Client: What chemical problem does this site on the bacterial penicillin-binding protein activator LpoB pose?

Consultant: A binder must pair with the backbone of a strand rich in lysine and arginine, accommodate those charges, and cover hydrophobic side chains on nearby helices and loops. Every structure and binding effect discussed here is computed, not measured.

Client: The target sequence is: MKTLLTTLALVATLTMLNGCGGPKAFTKGEYDDPTRVELLDDKFNESDMQQMADTTIKAMAACGYIAKAEKPPIVIVERVQNRTQEHIDTVSMTDMIRTALIKTGKVRFVNKEERGTVDEEMDYQHQGEDEDDHAVKARKVKQSSAKRKGHQTGADYILSGALATNIQEVGDDKFIYYKLTMNLTSMETTTIDCTEEKQVRKKYKKRSIGL

The starting 77-residue minibinder, our first template, is: MIKYPEGFELIKAFKPDENKLVFIFKDENGDEWNVFYDKETEIVSVIDYGDPDDDEDDMPDFDDFVSDEDVKEFFKL

A model of the two together, with the target as the first chain:
């Protein structure tokens, strides 16, 4: 009788403690998304680059000058300008933007970085073309495989962008804003035909757990 | 007990390592909010990917989402 009553009282006490433990807000802690770990940084990181590139280009692709074009317009992608105080890998960011743009399937682009290589290959393919018959055997490329001169397509647009930052401290809070602005400029008219802006906001607050 | 602001849903909570705690919330618009705590620096950080043309939706005070007791329990302090 005593032992049973003591056991019942202990079980009821444990039940009340379990009811107070409310662990539902904490699911299993796992390291299953390494890119989200990088979001703890107060700097512009690779996750931020990828997210901004993807979202900005998705919005840009919906612009009527791209989405409603009869043919996919031809675009040059310029290197992103770094207007922050941070060391930003603008080459990597530009590559992410170009990749996102290709993935839309709504544009074609000129590989500006490879123009020198292309020009050298075109000259090689057409070596001896403007010479008389005596120079024909110096030709290095089978003529049926040579690409036509003057057939390269001109760009319709330049895509340019700039990354800016603004840092504000208000009381115990620190806010860091990163803004990517992208402009699609017509080669024909020099007008900005599309513009898109995306922002990453980072808020930091000191919180000491009273340990 | 974790309290959520009206219209927010906790999607995931985890520890990327022994000193860090991550919460992911979704708001009524389907936007995700990543909330981080670092025990070594004692900093709560929030990251929001937004459109600058949206009006100035205030970032929720995420300190109200997680109590000191919950953080201590999660870190086994």
């Amino acid at each position: 009788m005593k032992t049973l009553l003591t056991t019942l009282a202990l079980v009821a006490t444990l039940t009340m403690l379990n009811g107070c433990g409310g662990p539902k807000a904490f699911t299993k802690g796992e390291y299953d998304d390494p890119t989200r770990v990088e979001l703890l940084d107060d700097k512009f990181n690779e996750s931020d680059m990828q997210q901004m590139a993807d979202t900005t280009i998705k919005a840009m692709a919906a612009c009527g000058y791209i989405a409603k074009a009869e043919k996919p317009p031809i675009v040059i992608v310029e290197r992103v300008q770094n207007r922050t105080q941070e060391h930003i890998d603008t080459v990597s960011m530009t590559d992410m933007i170009r990749t996102a743009l290709i993935k839309t399937g709504k544009v074609r682009f000129v590989n500006k970085e490879e123009r020198g290589t292309v020009d050298e290959e075109m000259d090689y393919q057409h070596q001896g073309e403007d010479e008389d018959d005596h120079a024909v055997k110096a030709r290095k490329v089978k003529q049926s495989s040579a690409k036509r001169k003057g057939h390269q397509t001109g760009a319709d647009y330049i895509l340019s962008g700039a990354l800016a930052t603004n840092i504000q401290e208000v009381g115990d809070d620190k806010f860091i804003y990163y803004k990517l602005t992208m402009n699609l400029t017509s080669m024909e008219t020099t007008t900005i035909d599309c513009t898109e802006e995306k922002q990453v906001r980072k808020k930091y607050k000191k919180r000491s757990i009273g340990l | 007990m974790i309290k959520y602001p009206e219209g927010f849903e906790l999607i995931k909570a985890f520890k990327p390592d022994e000193n860090k705690l991550v919460f992911i919330f979704k708001d009524e618009n389907g936007d995700e909010w990543n909330v981080f705590y670092d025990k070594e620096t004692e900093i709560v950080s929030v990251i929001d990917y937004g459109d600058p043309d949206d009006d100035e939706d205030d970032m929720p005070d995420f300190d109200d989402f997680v109590s000191d007791e919950d953080v201590k329990e999660f870190f086994k302090l």

Binder Val71, in the helix, rests against target Ile209. Is the Val71→Phe variant a poorer binder than the template?

Consultant: No, it is predicted to be equivalent, so the template stays. Phenylalanine still meets Ile209, while binder Lys72 loses its hydrogen bond to the backbone of target Gly210. The extra bulk seems to add little.

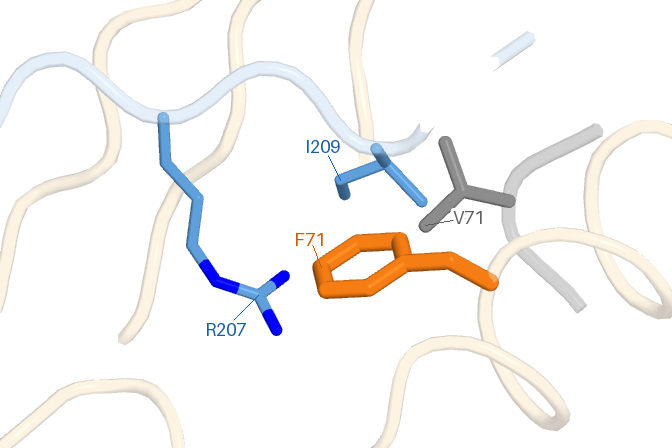
Val71→Phe beside target Arg207 and Ile209, with the old side chain gray, the new one orange and target residues blue. These views use one predicted model apiece and draw its polar contacts as dashes; the description keeps to bonds found in a majority of the models.

Client: Binder loop residue Pro16 touches target Tyr31 and Val37, and its backbone hydrogen-bonds to Tyr31. Would Pro16→Trp improve our hit?

Consultant: No, it is a predicted setback, and proline stays. No reliable pose emerges, so it is only a guess that the indole is too bulky here.

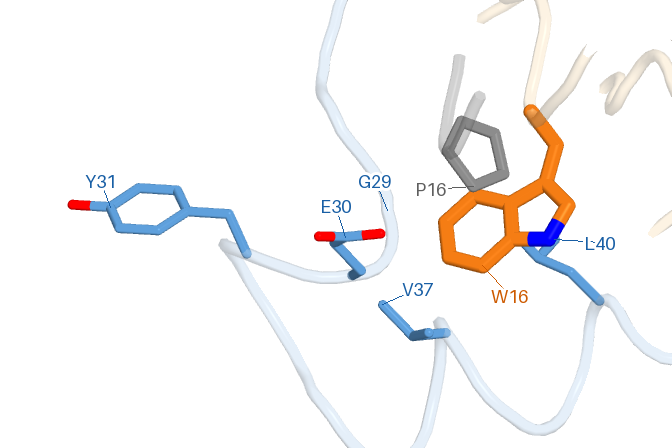
Pro16→Trp near target Tyr31, Val37 and Leu40.

Client: Could Pro16→Ser, at that same contact, weaken the interaction?

Consultant: Unlikely; modelled binding stays similar, and the template stands. Serine keeps target Val37 but loses Tyr31, while binder Lys12 and Phe14 reach target Asp32. The proline ring appears dispensable when its replacement is small.

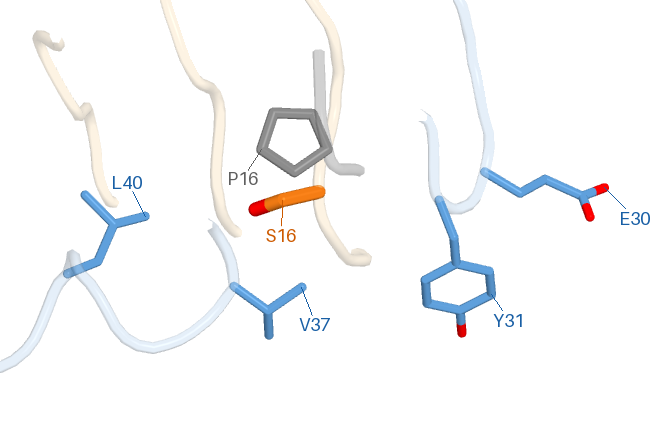
Pro16→Ser near target Glu30, Tyr31 and Val37.

Client: Binder loop residue Glu18 has no stable partner on the target. How does Glu18→Leu affect recognition?

Consultant: Predicted recognition is essentially the same, so we keep glutamate. Leucine finds no lasting partner either. The binder shifts, giving up contacts with target Arg36 and Leu39 at no evident cost.

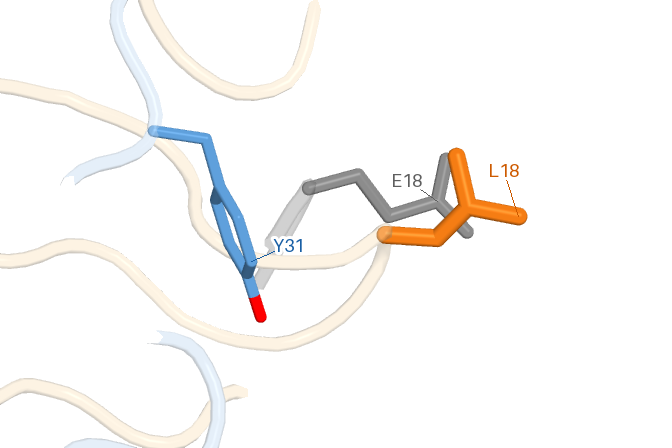
Glu18→Leu near target Tyr31.

Client: Binder Ile43, on the fourth strand, lies against target Tyr204. Is the Ile43→Lys variant a stronger binder or a weaker one?

Consultant: A stronger one in the predictions, and it becomes the template. Lysine only grazes target Lys205 and Arg207. Elsewhere, binder Val44 gains contact with target Lys205 and binder Met59 a backbone hydrogen bond to target Lys203, though other contacts disappear. A flexible, polar side chain may suit these charged surroundings, but its own contacts don't explain the gain.

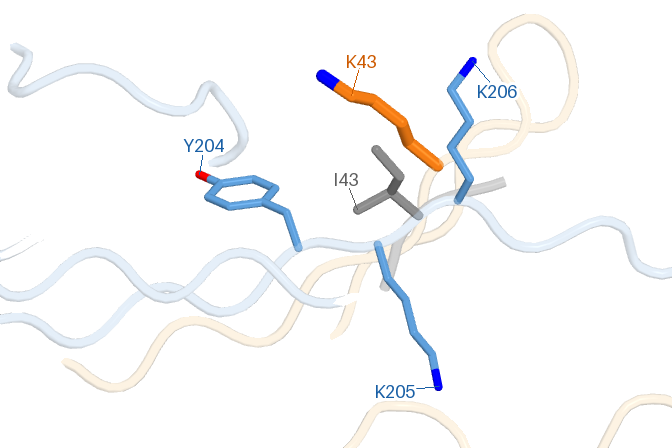
Ile43→Lys beside target Tyr204, Lys205 and Lys206.

Client: Binder loop residue Tyr49 hydrogen-bonds to target Asp48 and touches target Gln51 and Val200. Does Tyr49→His favour or disfavour binding?

Consultant: It strongly disfavours predicted binding, so tyrosine stays. The variant cannot be placed with confidence. Histidine is probably too short to reproduce both the ring's packing and the hydroxyl's reach.

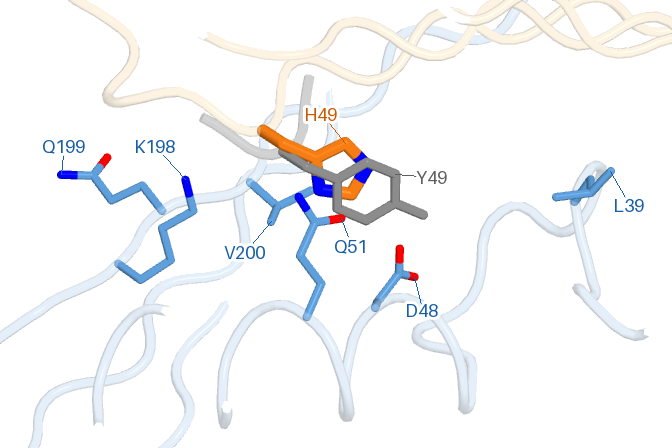
Tyr49→His among target Asp48, Gln51 and Val200.

Client: Binder Ser45, on the fourth strand, contacts target Tyr204. Is the Ser45→Ala variant a poorer binder?

Consultant: No, it is predicted to bind better, and the change is carried forward. Alanine still meets Tyr204, and binder Thr41 gains a backbone hydrogen bond to target Lys206. A methyl group may suit the aromatic ring better than a hydroxyl, which is costly to remove from water.

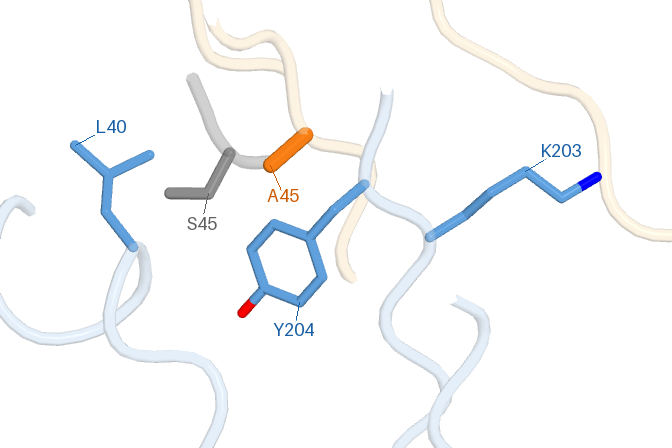
Ser45→Ala near target Leu40, Lys203 and Tyr204.

Client: Lys72, in the binder's helix, lies against target Ile209 and Leu211. Would switching to Lys72→Leu be an improvement?

Consultant: No, it is a large computed setback, and we keep lysine. Leucine holds no steady contact, the pose moves, and binder Glu32 loses its salt bridge to target Arg36. Despite its hydrophobic neighbours, this position may need a side chain whose stem packs while its polar tip faces water.

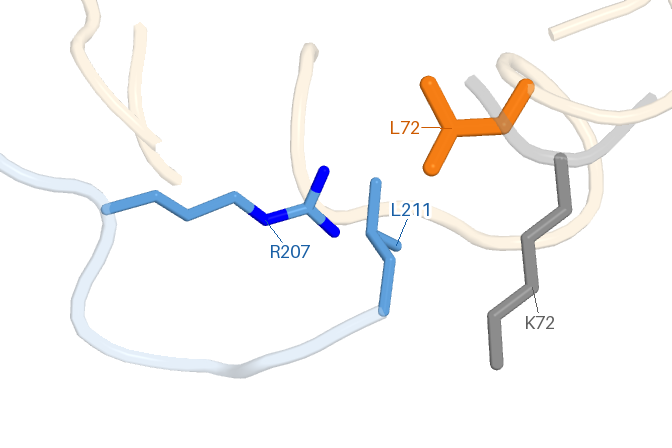
Lys72→Leu near target Arg207 and Leu211, with the old binder laid onto the new pose.

Client: Binder loop residue Met59 touches target Phe175, Arg201 and Lys203, with a backbone hydrogen bond to Lys203. Could Met59→Phe weaken the interaction?

Consultant: Unlikely; it is expected to stay similar, so methionine remains. The ring keeps those neighbours and adds target Lys202, but the hydrogen bond goes. Gains and losses plausibly cancel.

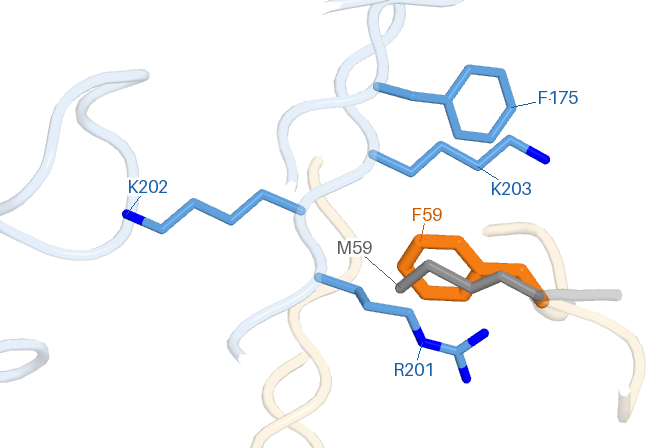
Met59→Phe among target Phe175, Arg201, Lys202 and Lys203.

Client: Leu77, at the binder's end, has no steady target contact in this template. What does Leu77→Arg do to recognition?

Consultant: Modelled recognition looks much the same, and the template holds. Arginine reaches target Phe26, but bonds to target Lys205 and Lys206 are lost elsewhere, perhaps offsetting that contact.

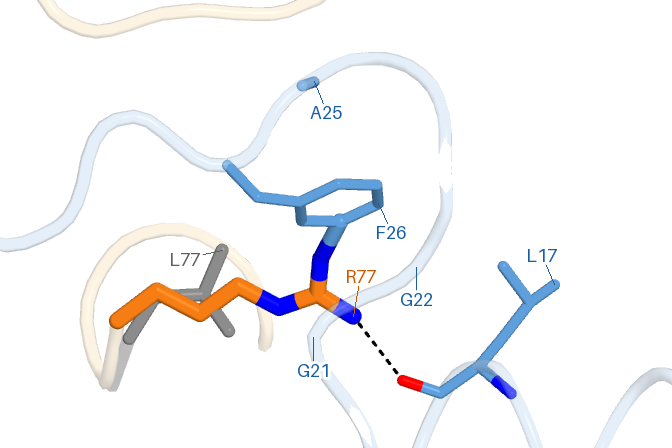
Leu77→Arg near target Ala25 and Phe26, with the old binder laid onto the new pose.

Client: Binder loop residue Asp17 also lacks a regular partner. Which describes the Asp17→Asn variant, stronger or weaker?

Consultant: Neither; it is predicted to bind equivalently and is not adopted. Asparagine merely brushes target Tyr31 and Val37, suggesting that the charge here matters little.

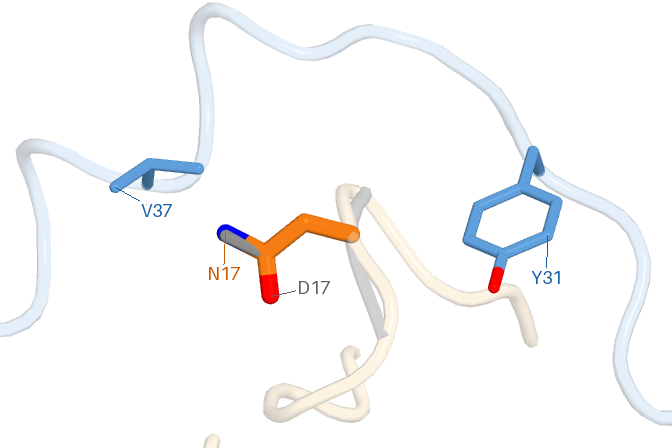
Asp17→Asn near target Tyr31 and Val37, with the old binder laid onto the new pose.

Client: Binder Phe36, on the third strand, sits against target Leu39 and Leu40. Comment on whether Phe36→Ala favours or disfavours binding.

Consultant: It favours computed binding and joins the template. Alanine still touches both leucines, while binder Lys12, Phe14 and Pro16 gain contacts with target Asp32, Asp33 and Pro34, respectively. Binder Gly50 loses its backbone pairing with target Gln199. Removing the ring may let the target's helical stretch settle better against the sheet.

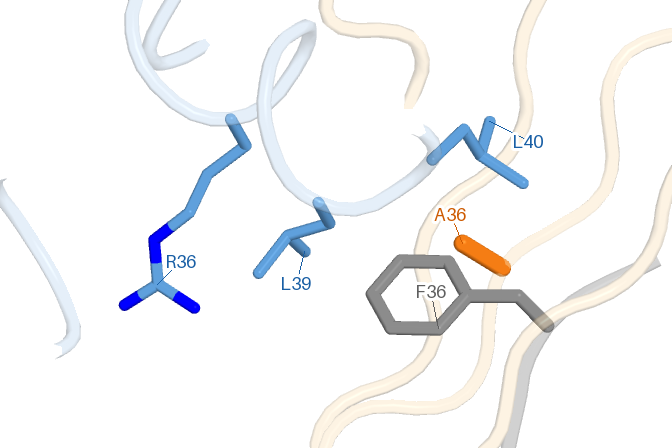
Phe36→Ala beside target Arg36, Leu39 and Leu40.

Client: Binder Lys72 now touches target Leu211 and hydrogen-bonds to the backbone of target Gly210. Is the Lys72→Glu variant a poorer binder?

Consultant: No, an equivalent one by prediction, so lysine stays. Glutamate loses the hydrogen bond but keeps Leu211, which binder Val71 now reaches too. Since either charge is tolerated and leucine is not, polarity seems to matter more than sign.

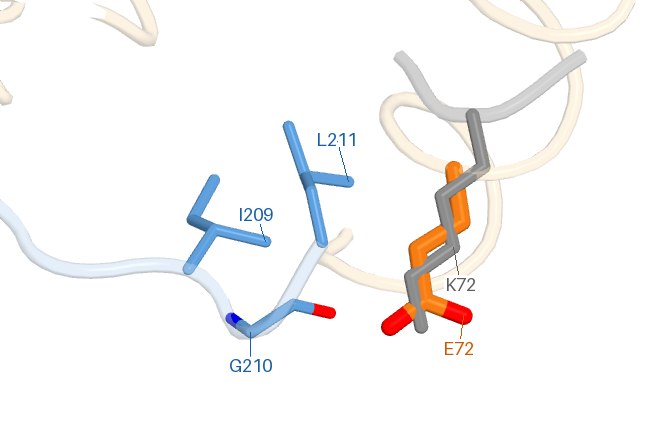
Lys72→Glu beside target Ile209, Gly210 and Leu211.

Client: Binder loop residue Asp54 makes only glancing contact with target Arg201. Would Asp54→Gln improve our hit?

Consultant: No, the predicted setback is large, and aspartate stays. There is no trustworthy pose, and so faint a contact doesn't explain the loss. Aspartate might shape its loop or contribute longer-range attraction to the basic strand.

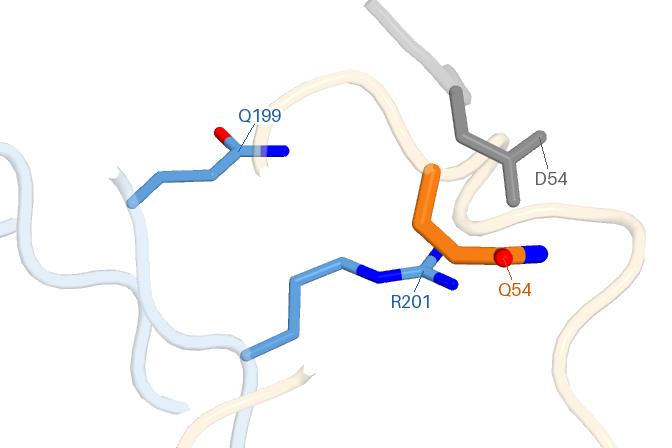
Asp54→Gln near target Gln199 and Arg201, with the variant laid onto the earlier design's pose.

Client: Glu73, in the binder's helix, forms a salt bridge with target Lys28. Could Glu73→Leu weaken the interaction?

Consultant: Unlikely; predicted binding is similar, and the template is unchanged. Leucine gives up Lys28 and just skims target Thr27. The bridge apparently contributes little, perhaps because water competes for both charges.

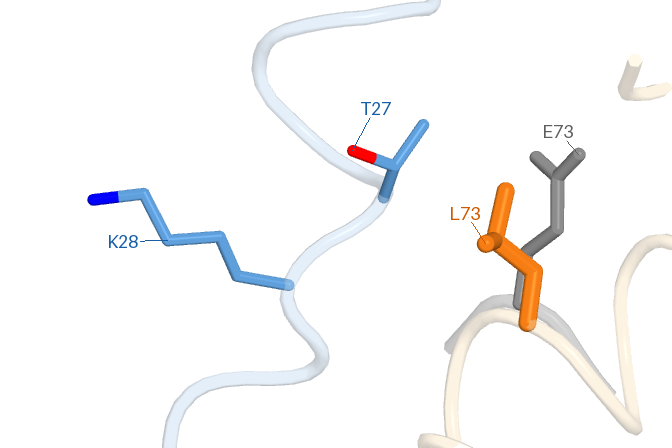
Glu73→Leu beside target Thr27 and Lys28.

Client: Binder loop residue Lys39 leans on target Leu211. Can you help me understand the effect of Lys39→Arg on recognition?

Consultant: Recognition is predicted to suffer, so we keep lysine. Arginine makes no lasting contact, and binder Lys15 loses its backbone pairing with target Glu30. The charge is unchanged, so the broader guanidinium group may simply fit less well.

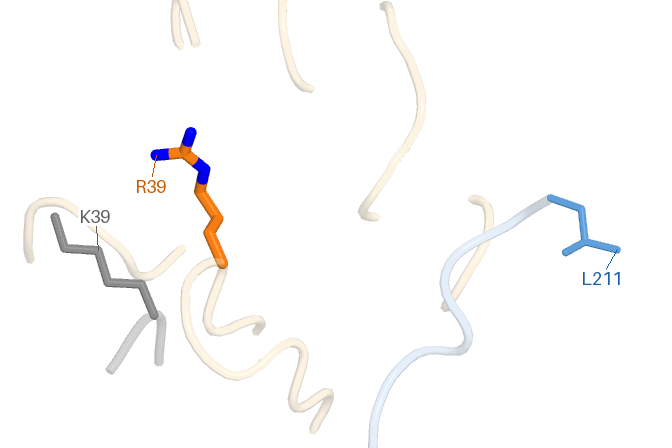
Lys39→Arg near target Leu211.

Client: Binder Lys43 now touches target Tyr204 and hydrogen-bonds to the backbone of target Leu40. Is the Lys43→Glu variant stronger or weaker?

Consultant: Neither; modelled binding is equivalent, and lysine remains. Glutamate lies against target Lys206 instead. That fits a preference for a flexible, polar side chain of either charge.

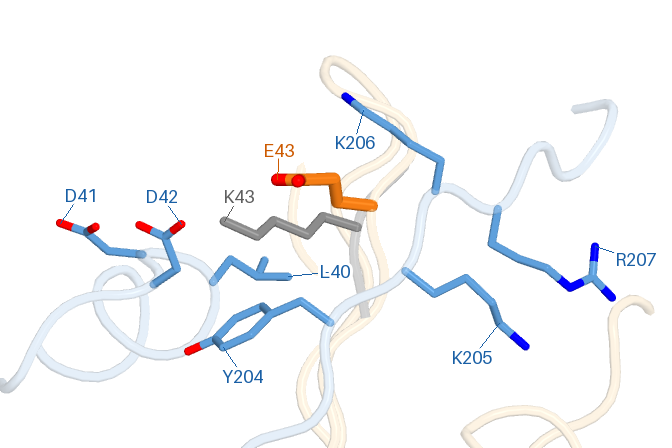
Lys43→Glu among target Leu40, Tyr204 and Lys206.

Client: Binder loop residue Thr41 hydrogen-bonds through its backbone to target Lys206. Does Thr41→Tyr favour or disfavour binding?

Consultant: It does neither in the predictions, so threonine stays. Tyrosine makes the same bond, presumably because a backbone contact depends little on the side chain.

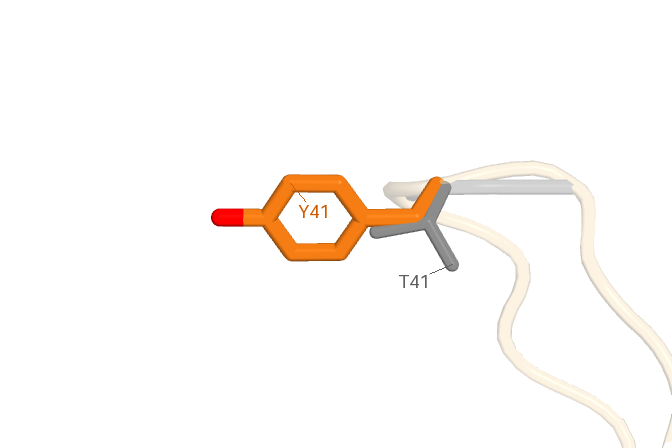
Thr41→Tyr, with no target residue close enough to be drawn.

Client: Which design ranks best overall?

Consultant: The one carrying Ile43→Lys, Ser45→Ala and Phe36→Ala. It is predicted to bind far better than the start, with a confidently modelled interface.

Its sequence is: MIKYPEGFELIKAFKPDENKLVFIFKDENGDEWNVAYDKETEKVAVIDYGDPDDDEDDMPDFDDFVSDEDVKEFFKL

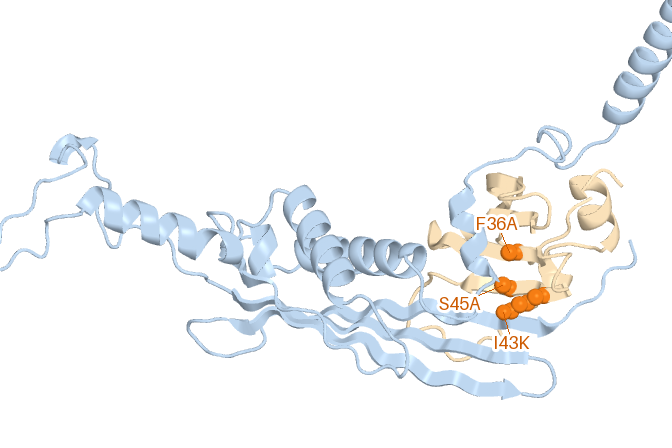
The whole final complex, with the target pale blue, the binder pale orange and the side chains that differ from the start as orange spheres.

Client: What does this target want from a binder?

Consultant: The predictions favour backbone pairing of binder residues 42, 44, 46 and 48 with target Arg207, Lys205, Lys203 and Arg201. Acidic side chains flank that pairing: binder Asp48 meets target Arg201, binder Asp61 meets target Lys205, and binder Asp63 and Asp68 meet target Arg207.

They also favour small, nonpolar side chains at binder position 36, against target Leu39 and Leu40, and at 45, against target Tyr204. Binder positions 43 and 72 do best with flexible, charged residues of either sign. Tyr49, Asp54 and Lys39 are worth keeping in the binder, although each is compared with only one alternative.

The predictions argue against tryptophan at binder position 16 and leucine at 72, and added aromatic bulk at 41, 59 or 71 brings no evident benefit. On this surface, they favour a close fit with polar edges over extra hydrophobic bulk.